# Side-chain choices in a minibinder for a Tubby-like domain

The target was a Tubby C-terminal-like domain-containing protein from Asteraceae, possibly a single domain of the full protein. The site spanned several strands and their neighboring loops, mixing hydrophobic side chains with acidic and basic ones.

Target sequence: MSSPYASSPCYSSDDDHSSKGTPDRVFKEPEYPVVIVDQKYCSNYPMELMFEKNGKVEDKFKISDEEGNVIFKASKKKSGKRIMVDETDAPVISFTTKHITMHRRRQAYKGDPHEHHRLFTVKKTRGFKSLRYDVFMTSNMTESTFNYRVYDNFKDGTSIIMAQDKSTILAKLHTEVTHKKEVKAEEKYSVSLSPNVDKAFVSALLIIREEVRKSRYKGYES

Starting 66-residue minibinder: DDDDEFDRLINREIARLVRKLESGEDLTPEEARRLYRWLLQHFLGSRRARRIWRELARAIRRLRRR

Modelled complex:
């Protein structure tokens, strides 16, 4: 149904400057579980995760809780595919890259890729001086709008994962003071996870983000 | 600097919740949500804000486990 609110079209776009640091939008957590991979990965309380890449030559990722318990690990197989496993080494998400399209697309599958259960696709896009990662759920056939987006350097060096409504925040990524220069191998940072968010989904997005950032900066020297 | 921004934005209720958390007192679910939402609203990169988030998450996890 089209918008019935034409009666008040005079919303001004004087967003050029909010006269102070208070955001114009009220951010919130998801009201209901955002189940992408499995309900068991959704908690009804906020979480702190630690993301760590051991990215020298091995391209390994580890996600742990605030107590240091490993929740997920991911490594690259000889085939070039990456698999994220849980603490028992059971497959949780596998990743592929499509090279046929004009843009490289990262695809995430539930469990082992041989099961062909595609969960979502990620497309890198660019905002002004920063990267964005559009997430399209498999049910979103047209991809005319994203379902979720990762915003690098959304505000003051903080990156976020936000729903299409531009109000519901799934996660905040707290990178180190080097936001301005940004990418470092071996980077380790904390992630504030909203309640009701599937932590396997967020972990997968972090991994995809790091892979895309790494390929952008190969031969890094700035 | 970032800690100055934290102090500038904090209000009496949030300060009470932070003191309660830092003293080791349990927050009610409603208090935890209020503090969490305040932290969500503000994009603070300060070491203090991140520490408070970690302590809040840990405290909530302990309550859920017990």
């Amino acid at each position: 149904m089209s918008s019935p609110y034409a009666s008040s079209p005079c919303y001004s776009s004087d967003d050029d400057h909010s006269s102070k640091g208070t955001p114009d939008r009220v951010f919130k957590e998801p009201e209901y579980p955002v189940v992408i991979v499995d309900q068991k990965y959704c908690s009804n309380y906020p979480m702190e995760l630690m993301f760590e890449k051991n990215g020298k030559v091995e391209d390994k990722f580890k996600i742990s809780d605030e107590e240091g318990n490993v929740i997920f690990k991911a490594s690259k197989k000889k085939s070039g595919k990456r698999i994220m496993v849980d603490e028992t080494d059971a497959p949780v998400i596998s990743f592929t890259t499509k090279h046929i399209t004009m843009h490289r697309r990262r695809q995430a599958y539930k469990g082992d890729p041989h099961e062909h259960h595609r969960l979502f696709t990620v497309k890198k896009t660019r905002g002004f001086k920063s990267l964005r990662y559009d997430v399209f759920m498999t049910s979103n056939m047209t991809e005319s709008t994203f379902n979720y987006r990762v915003y690098d350097n959304f505000k003051d060096g903080t990156s976020i994962i936000m729903a299409q409504d531009k109000s519901t925040i799934l996660a905040k990524l707290h990178t180190e003071v080097t936001h301005k220069k940004e990418v470092k191998a071996e980077e380790k940072y904390s992630v504030s996870l909203s309640p009701n968010v599937d932590k396997a989904f967020v972990s997968a997005l972090l991994i995809i983000r790091e892979e895309v950032r790494k390929s952008r900066y190969k031969g890094y020297e700035s | 600097d970032d800690d100055d921004e934290f102090d500038r934005l904090i209000n009496r209720e949030i300060a009470r919740l932070v003191r309660k958390l830092e003293s080791g007192e349990d927050l009610t679910p409603e208090e935890a949500r209020r503090l969490y939402r305040w932290l969500l609203q503000h994009f603070l990169g300060s070491r203090r804000a991140r520490r408070i988030w970690r302590e809040l998450a840990r405290a909530i996890r302990r309550l859920r486990r017990r």

Every target–binder complex here was modeled, so the structures and binding outcomes are predictions rather than measurements. Each step made one replacement in the parent sequence, meaning the best design up to that point.

## The end of helix 3 and the adjoining loop

Step 1, L40E, gave a large predicted loss. The binder's Leu40, in helix 3, had rested against the target's Lys28 and Ile169 and made a backbone hydrogen bond to its Lys172. With glutamate, the binder could not be placed reliably. A carboxylate is costly to remove from water, which probably made it a poor neighbor for isoleucine.

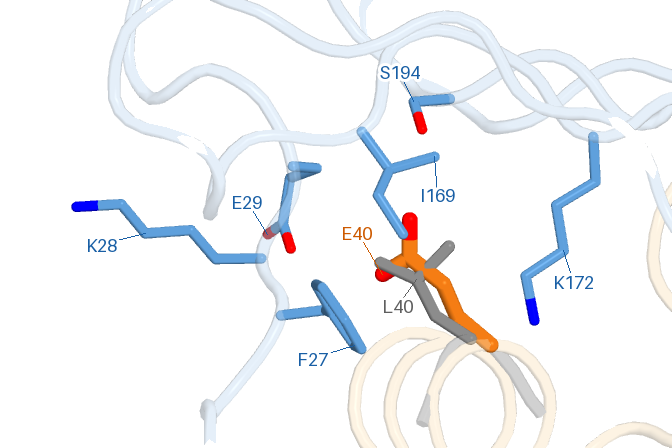
L40E laid onto the parent's pose, with the old side chain gray, the new one orange and target residues, including Lys28, Ile169 and Lys172, blue. These views use one predicted model apiece and draw its polar contacts as dashes; the text follows the consensus of the predictions, so the two can differ.

In step 2, Q41R produced a predicted loss. The binder's Gln41 had touched the target's Val26 and Phe27, hydrogen-bonding to the latter's backbone. Arginine kept only Val26, the binder shifted, and its residues 39, 40 and 42 lost their backbone bonds to target Lys172. The longer side chain apparently could not reproduce the amide's geometry.

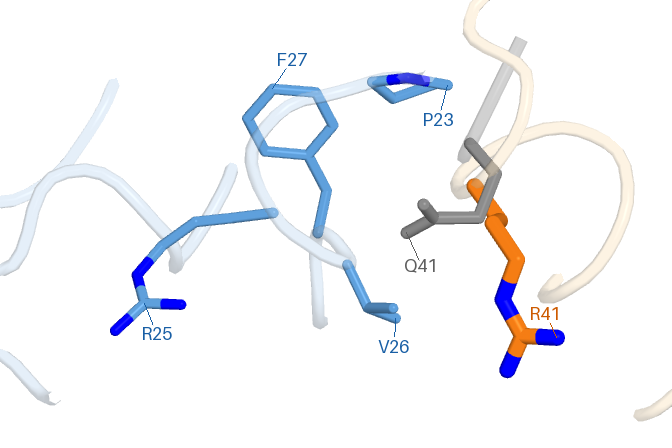
Q41R beside target residues Arg25, Val26 and Phe27.

Step 3 tried L40A, and the predicted loss was large. No dependable pose emerged. Alanine adds no charge, so removing leucine's reach toward the target's Lys28 and Ile169 seemed damaging enough by itself.

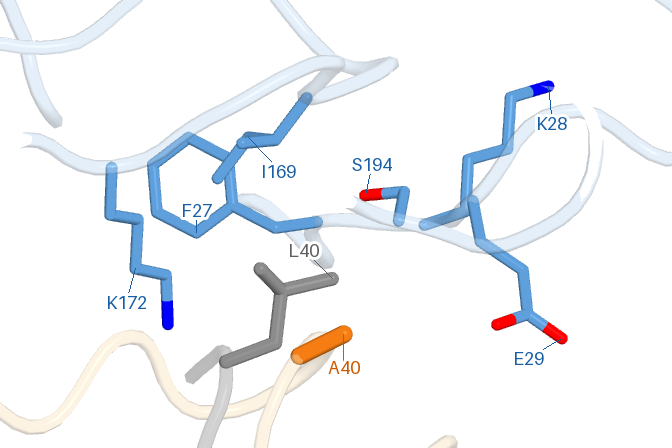
L40A with the target's Lys28, Ile169 and Lys172.

A predicted loss followed F43W in step 4. From the binder's loop, Phe43 had nestled among the target's Phe27, Phe154, Lys155, Thr158, Ile160 and Lys172. Tryptophan retained only Lys172, suggesting that the larger ring did not fit this pocket. Binder residues 39 and 42 also lost their backbone bonds to that lysine, while binder Arg61 traded its salt bridge with target Asp65 for contact with Glu66.

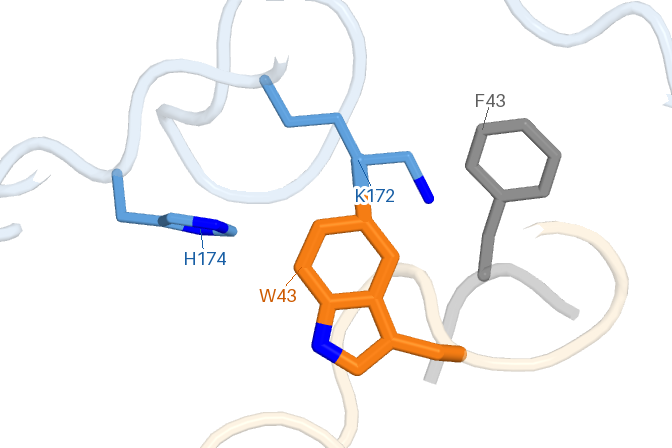
F43W near target Lys172 and His174, with the old binder laid onto the new pose.

Step 5, L39I, also came out as a predicted loss. The binder's Leu39 had contributed a backbone hydrogen bond to target Lys172, and the variant's placement was uncertain. The contacts did not explain the result, although isoleucine's branching next to the backbone may have disturbed the end of the helix.

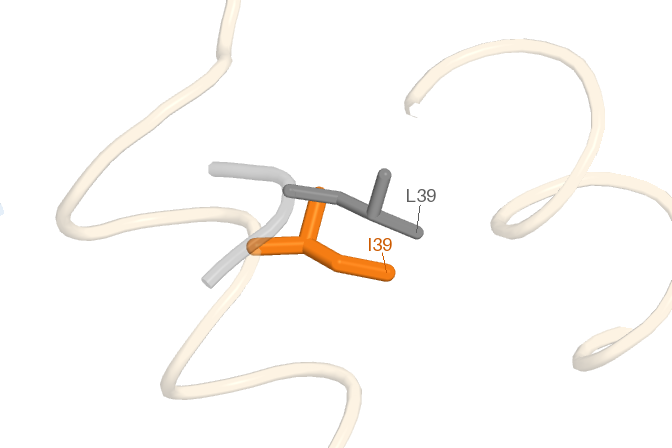
L39I, with no target residue near enough to be drawn.

With H42W, step 6 brought a predicted gain. Tryptophan kept the backbone bond that histidine had made from the binder's loop to target Lys172, while binder Gln41 lost touch with target Val26. These contacts offered no clear reason for the improvement. H42W was carried forward in the parent sequence.

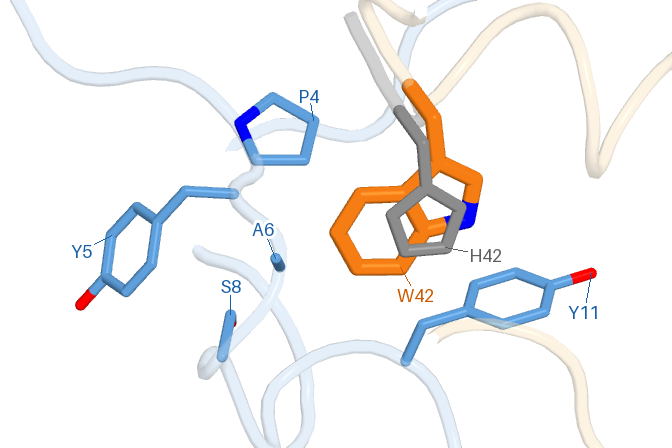
H42W with target Pro4, Tyr5 and Tyr11, the old binder overlaid on the new pose.

Step 7 introduced Q41E, at a large predicted loss. The binder's Gln41 had still been hydrogen-bonded to the backbone of target Phe27, whereas the variant had no trustworthy pose. Glutamate is nearly the same shape as glutamine, so the likely cause was its charge or its inability to donate a hydrogen bond.

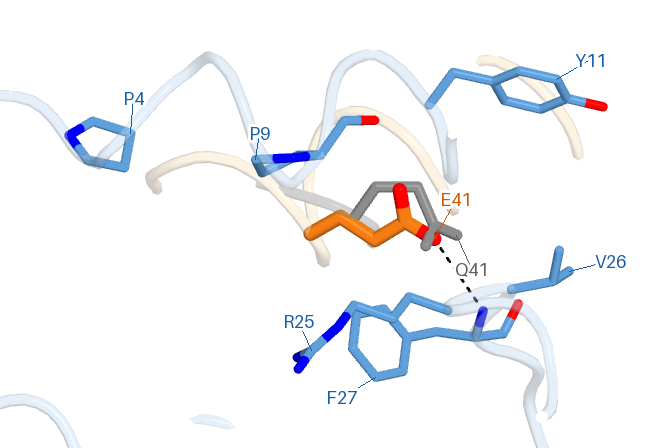
Q41E alongside the target's Arg25, Val26 and Phe27.

F43V, in step 8, led to a large predicted loss. Valine still reached the target's Phe27, Ile160 and Lys172, but no longer Phe154, Lys155 or Thr158, and probably left the pocket underfilled. The binder moved, losing the backbone bonds from its Leu39 and Leu40 to target Lys172 and bringing its Asp2 near the like-charged target Asp156.

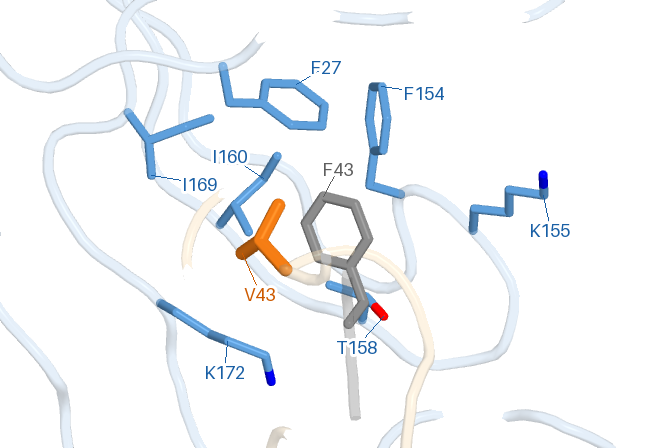
F43V among target residues Phe27, Phe154, Ile160 and Lys172.

## The face of helix 4

Step 9 made the replacement R64Y and returned a predicted loss. In the parent sequence, Arg64 near the end of helix 4 lay against target Asn44. Tyrosine kept that contact and added the neighboring Tyr45, so the contacts alone did not account for the decline. Touching more of the target was no guarantee of a better design.

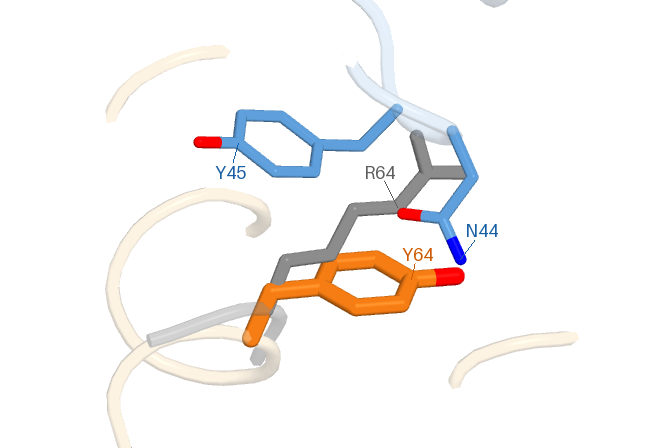
R64Y beside target Asn44 and Tyr45, with the old binder superimposed on the new pose.

At step 10, R54W yielded a predicted gain. The binder's Arg54 had leaned on target Glu48 without forming a salt bridge. Tryptophan kept that contact and spread onto the target's Met50, Glu66 and Ser190. As the pose adjusted, binder Ala57 met target Glu66 and binder Trp53 left Glu48. The broad indole plausibly covered this surface better, with methionine offering a nonpolar partner. R54W joined H42W in the parent sequence.

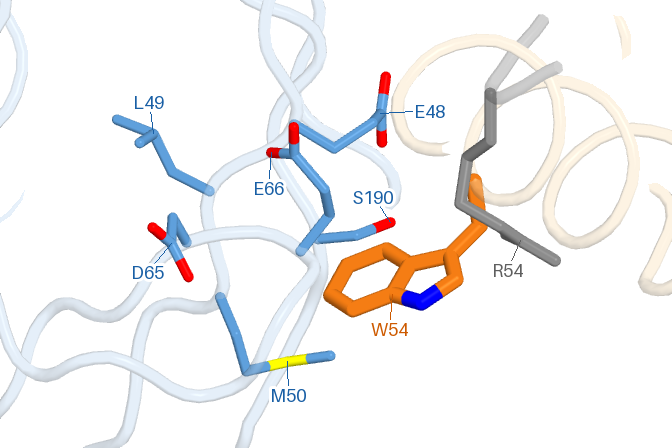
R54W with the target's Glu48, Met50, Glu66 and Ser190.

## Around the target's Phe27 and Ile169

Step 11, L40W, resulted in a large predicted loss. The binder's Leu40 now sat against the target's Phe27, Lys28 and Ile169, and tryptophan left the complex without a reliable arrangement. Read alongside alanine, this suggested a space that needed filling but had little room to spare.

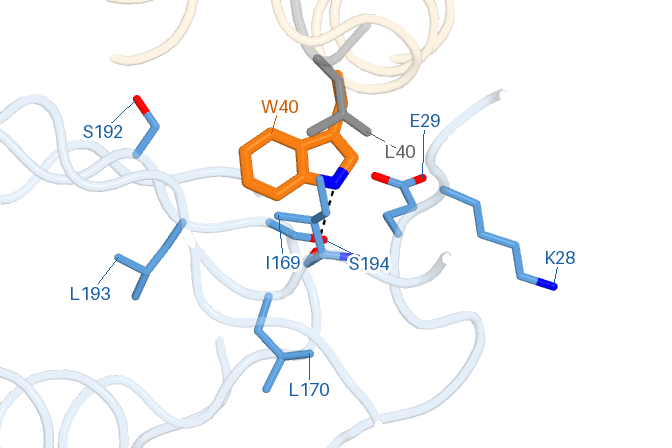
L40W near target residues Lys28, Glu29 and Ile169.

Step 12 tried F43V on the updated parent sequence, again with a large predicted loss. The binder's Phe43 had occupied the same target pocket, now including Ile169. This time the valine variant could not be positioned with confidence, so the improved helix 4 evidently did not compensate for the missing ring.

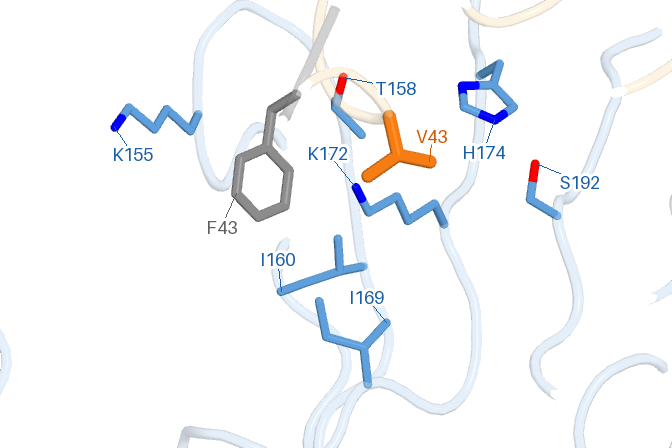
F43V laid onto the parent's pose, with target Thr158, Ile160, Ile169 and Lys172.

When Q41E recurred in step 13, so did its large predicted loss. The parent's Gln41 had both touched and hydrogen-bonded to target Phe27, while the variant once more lacked a credible pose. That strengthened the case for a neutral amide here.

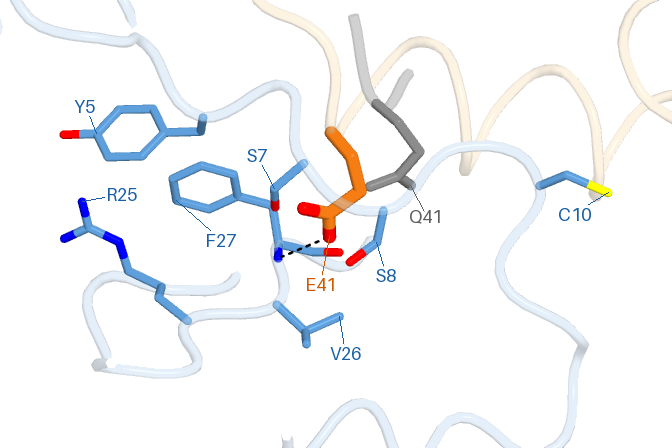
Q41E with target Cys10, Arg25, Val26 and Phe27.

## The target's acidic loop

Step 14, R58K, left predicted binding essentially unchanged. The binder's Arg58 had rested on target Glu66 and hydrogen-bonded to its backbone. Lysine kept the contact without the bond, and binder Ile60 picked up target Tyr45. A long, positive side chain may have been sufficient beside this acidic loop. The parent sequence retained arginine.

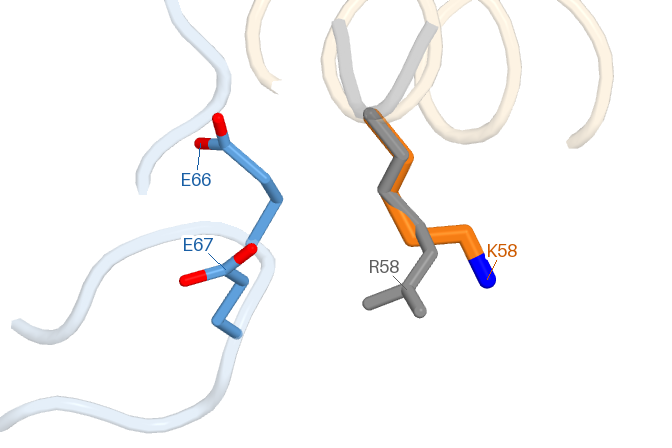
R58K next to the target's Glu66 and Glu67.

## The target's Ile169–Glu176 stretch and N-terminal region

In step 15, L40I caused a large predicted loss. Like leucine, isoleucine touched the target's Phe27, Lys28 and Ile169, but the binder shifted and its residues 39 and 40 lost their backbone bonds to target Lys172. Binder Trp42, which in this parent lay along the target's Gly21, Thr22 and Pro23, slipped off Gly21 and Thr22. New contacts, including a hydrogen bond from binder Trp53 to target Glu48, did not make up the difference. Position 40 appeared to need leucine's shape as well as its hydrophobicity.

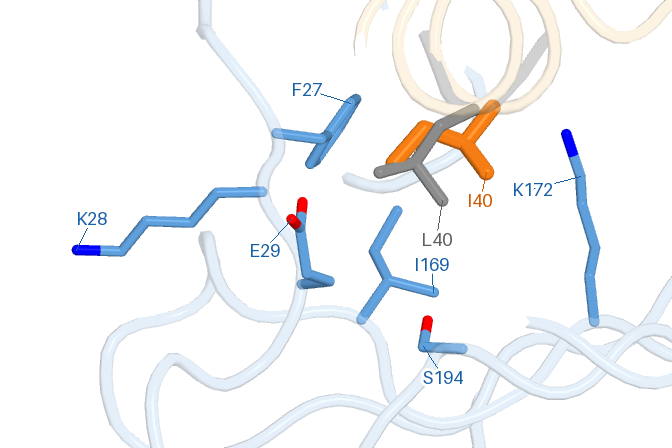
L40I among target Phe27, Lys28, Ile169 and Lys172.

The replacement in step 16, R50H, carried a large predicted loss. From helix 4, the binder's Arg50 had lain against target His174 and formed a salt bridge with Glu176. Histidine touched and hydrogen-bonded to His174, but the bridge was gone, and the altered pose pulled binder Trp42 off the target's Gly21 to Pro23. Being shorter and mostly neutral, histidine probably could not supply the same anchor.

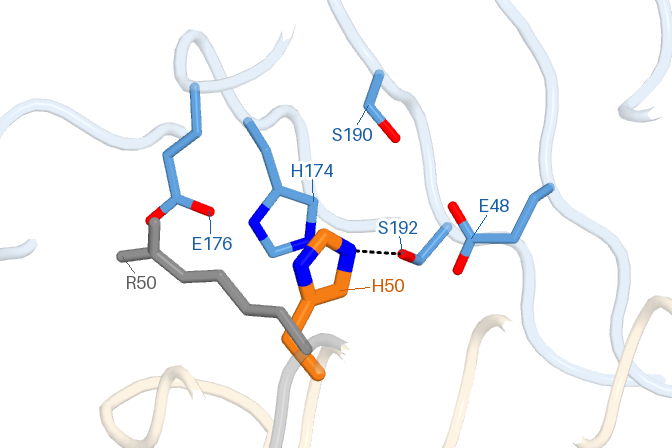
R50H near target His174 and Glu176, with the old binder laid onto the new pose.

Step 17, I10Y, registered a large predicted loss. Ile10, in a binder loop, had only grazed target Lys20, yet the tyrosine variant had no convincing pose. So slight a contact did not explain the result, though an effect on the binder's own fold was possible.

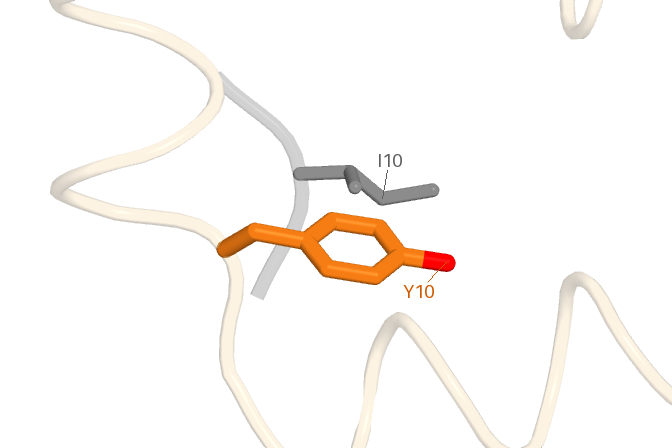
I10Y, with no target residue within drawing distance.

For F43A in step 18, the outcome was a large predicted loss. Alanine removed the ring that had fitted among the target's Phe27, Phe154, Ile160 and Ile169, and the binder's position became uncertain. Together with valine and tryptophan, it pointed to a pocket sized for phenylalanine.

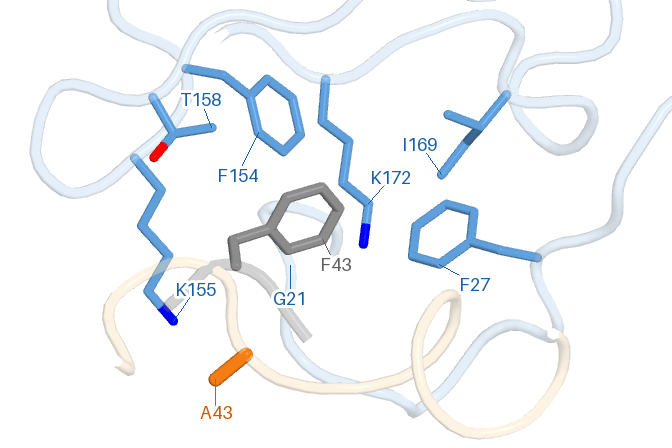
F43A with target Phe27, Phe154, Ile169 and Lys172.

## The interface as a whole

The best design combined H42W and R54W, a large predicted gain over the start.

Final sequence: DDDDEFDRLINREIARLVRKLESGEDLTPEEARRLYRWLLQWFLGSRRARRIWWELARAIRRLRRR

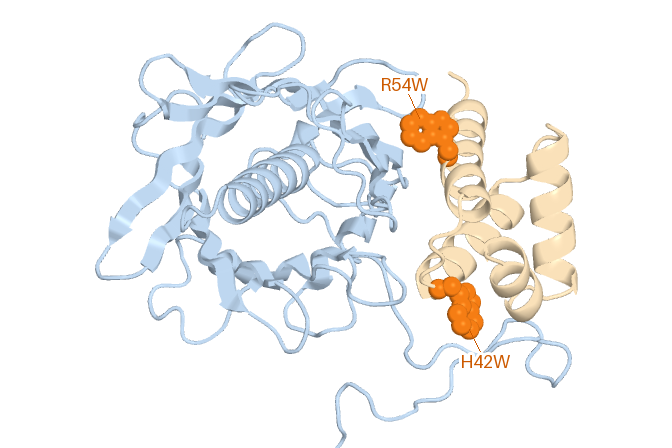
The final complex, with the target pale blue, the binder pale orange and side chains that differ from the start as orange spheres.

The predictions favored a closely fitted segment at binder positions 39 to 43, held to target Lys172 by backbone hydrogen bonds. That meant leucine at 39 and 40, glutamine at 41 to bond with the backbone of target Phe27, and phenylalanine at 43 to fill the largely hydrophobic pocket. Tryptophan was preferred to histidine at 42 and ended up along the target's Gly21 to Pro23, although that contact was not evident when it first helped.

On helix 4, the models favored arginine at 50 to reach target Glu176 and a broad aromatic at 54 over target Glu48 and Met50. Positive side chains faced the target's Asp65 to Glu67, with arginine or lysine serving at 58 and an arginine, never varied, at 61.

The replacements to avoid, by these predictions, were glutamate at 40 or 41, arginine at 41, isoleucine at 39 or 40, smaller or larger side chains at 40 and 43, histidine at 50, and tyrosine at 10 or 64.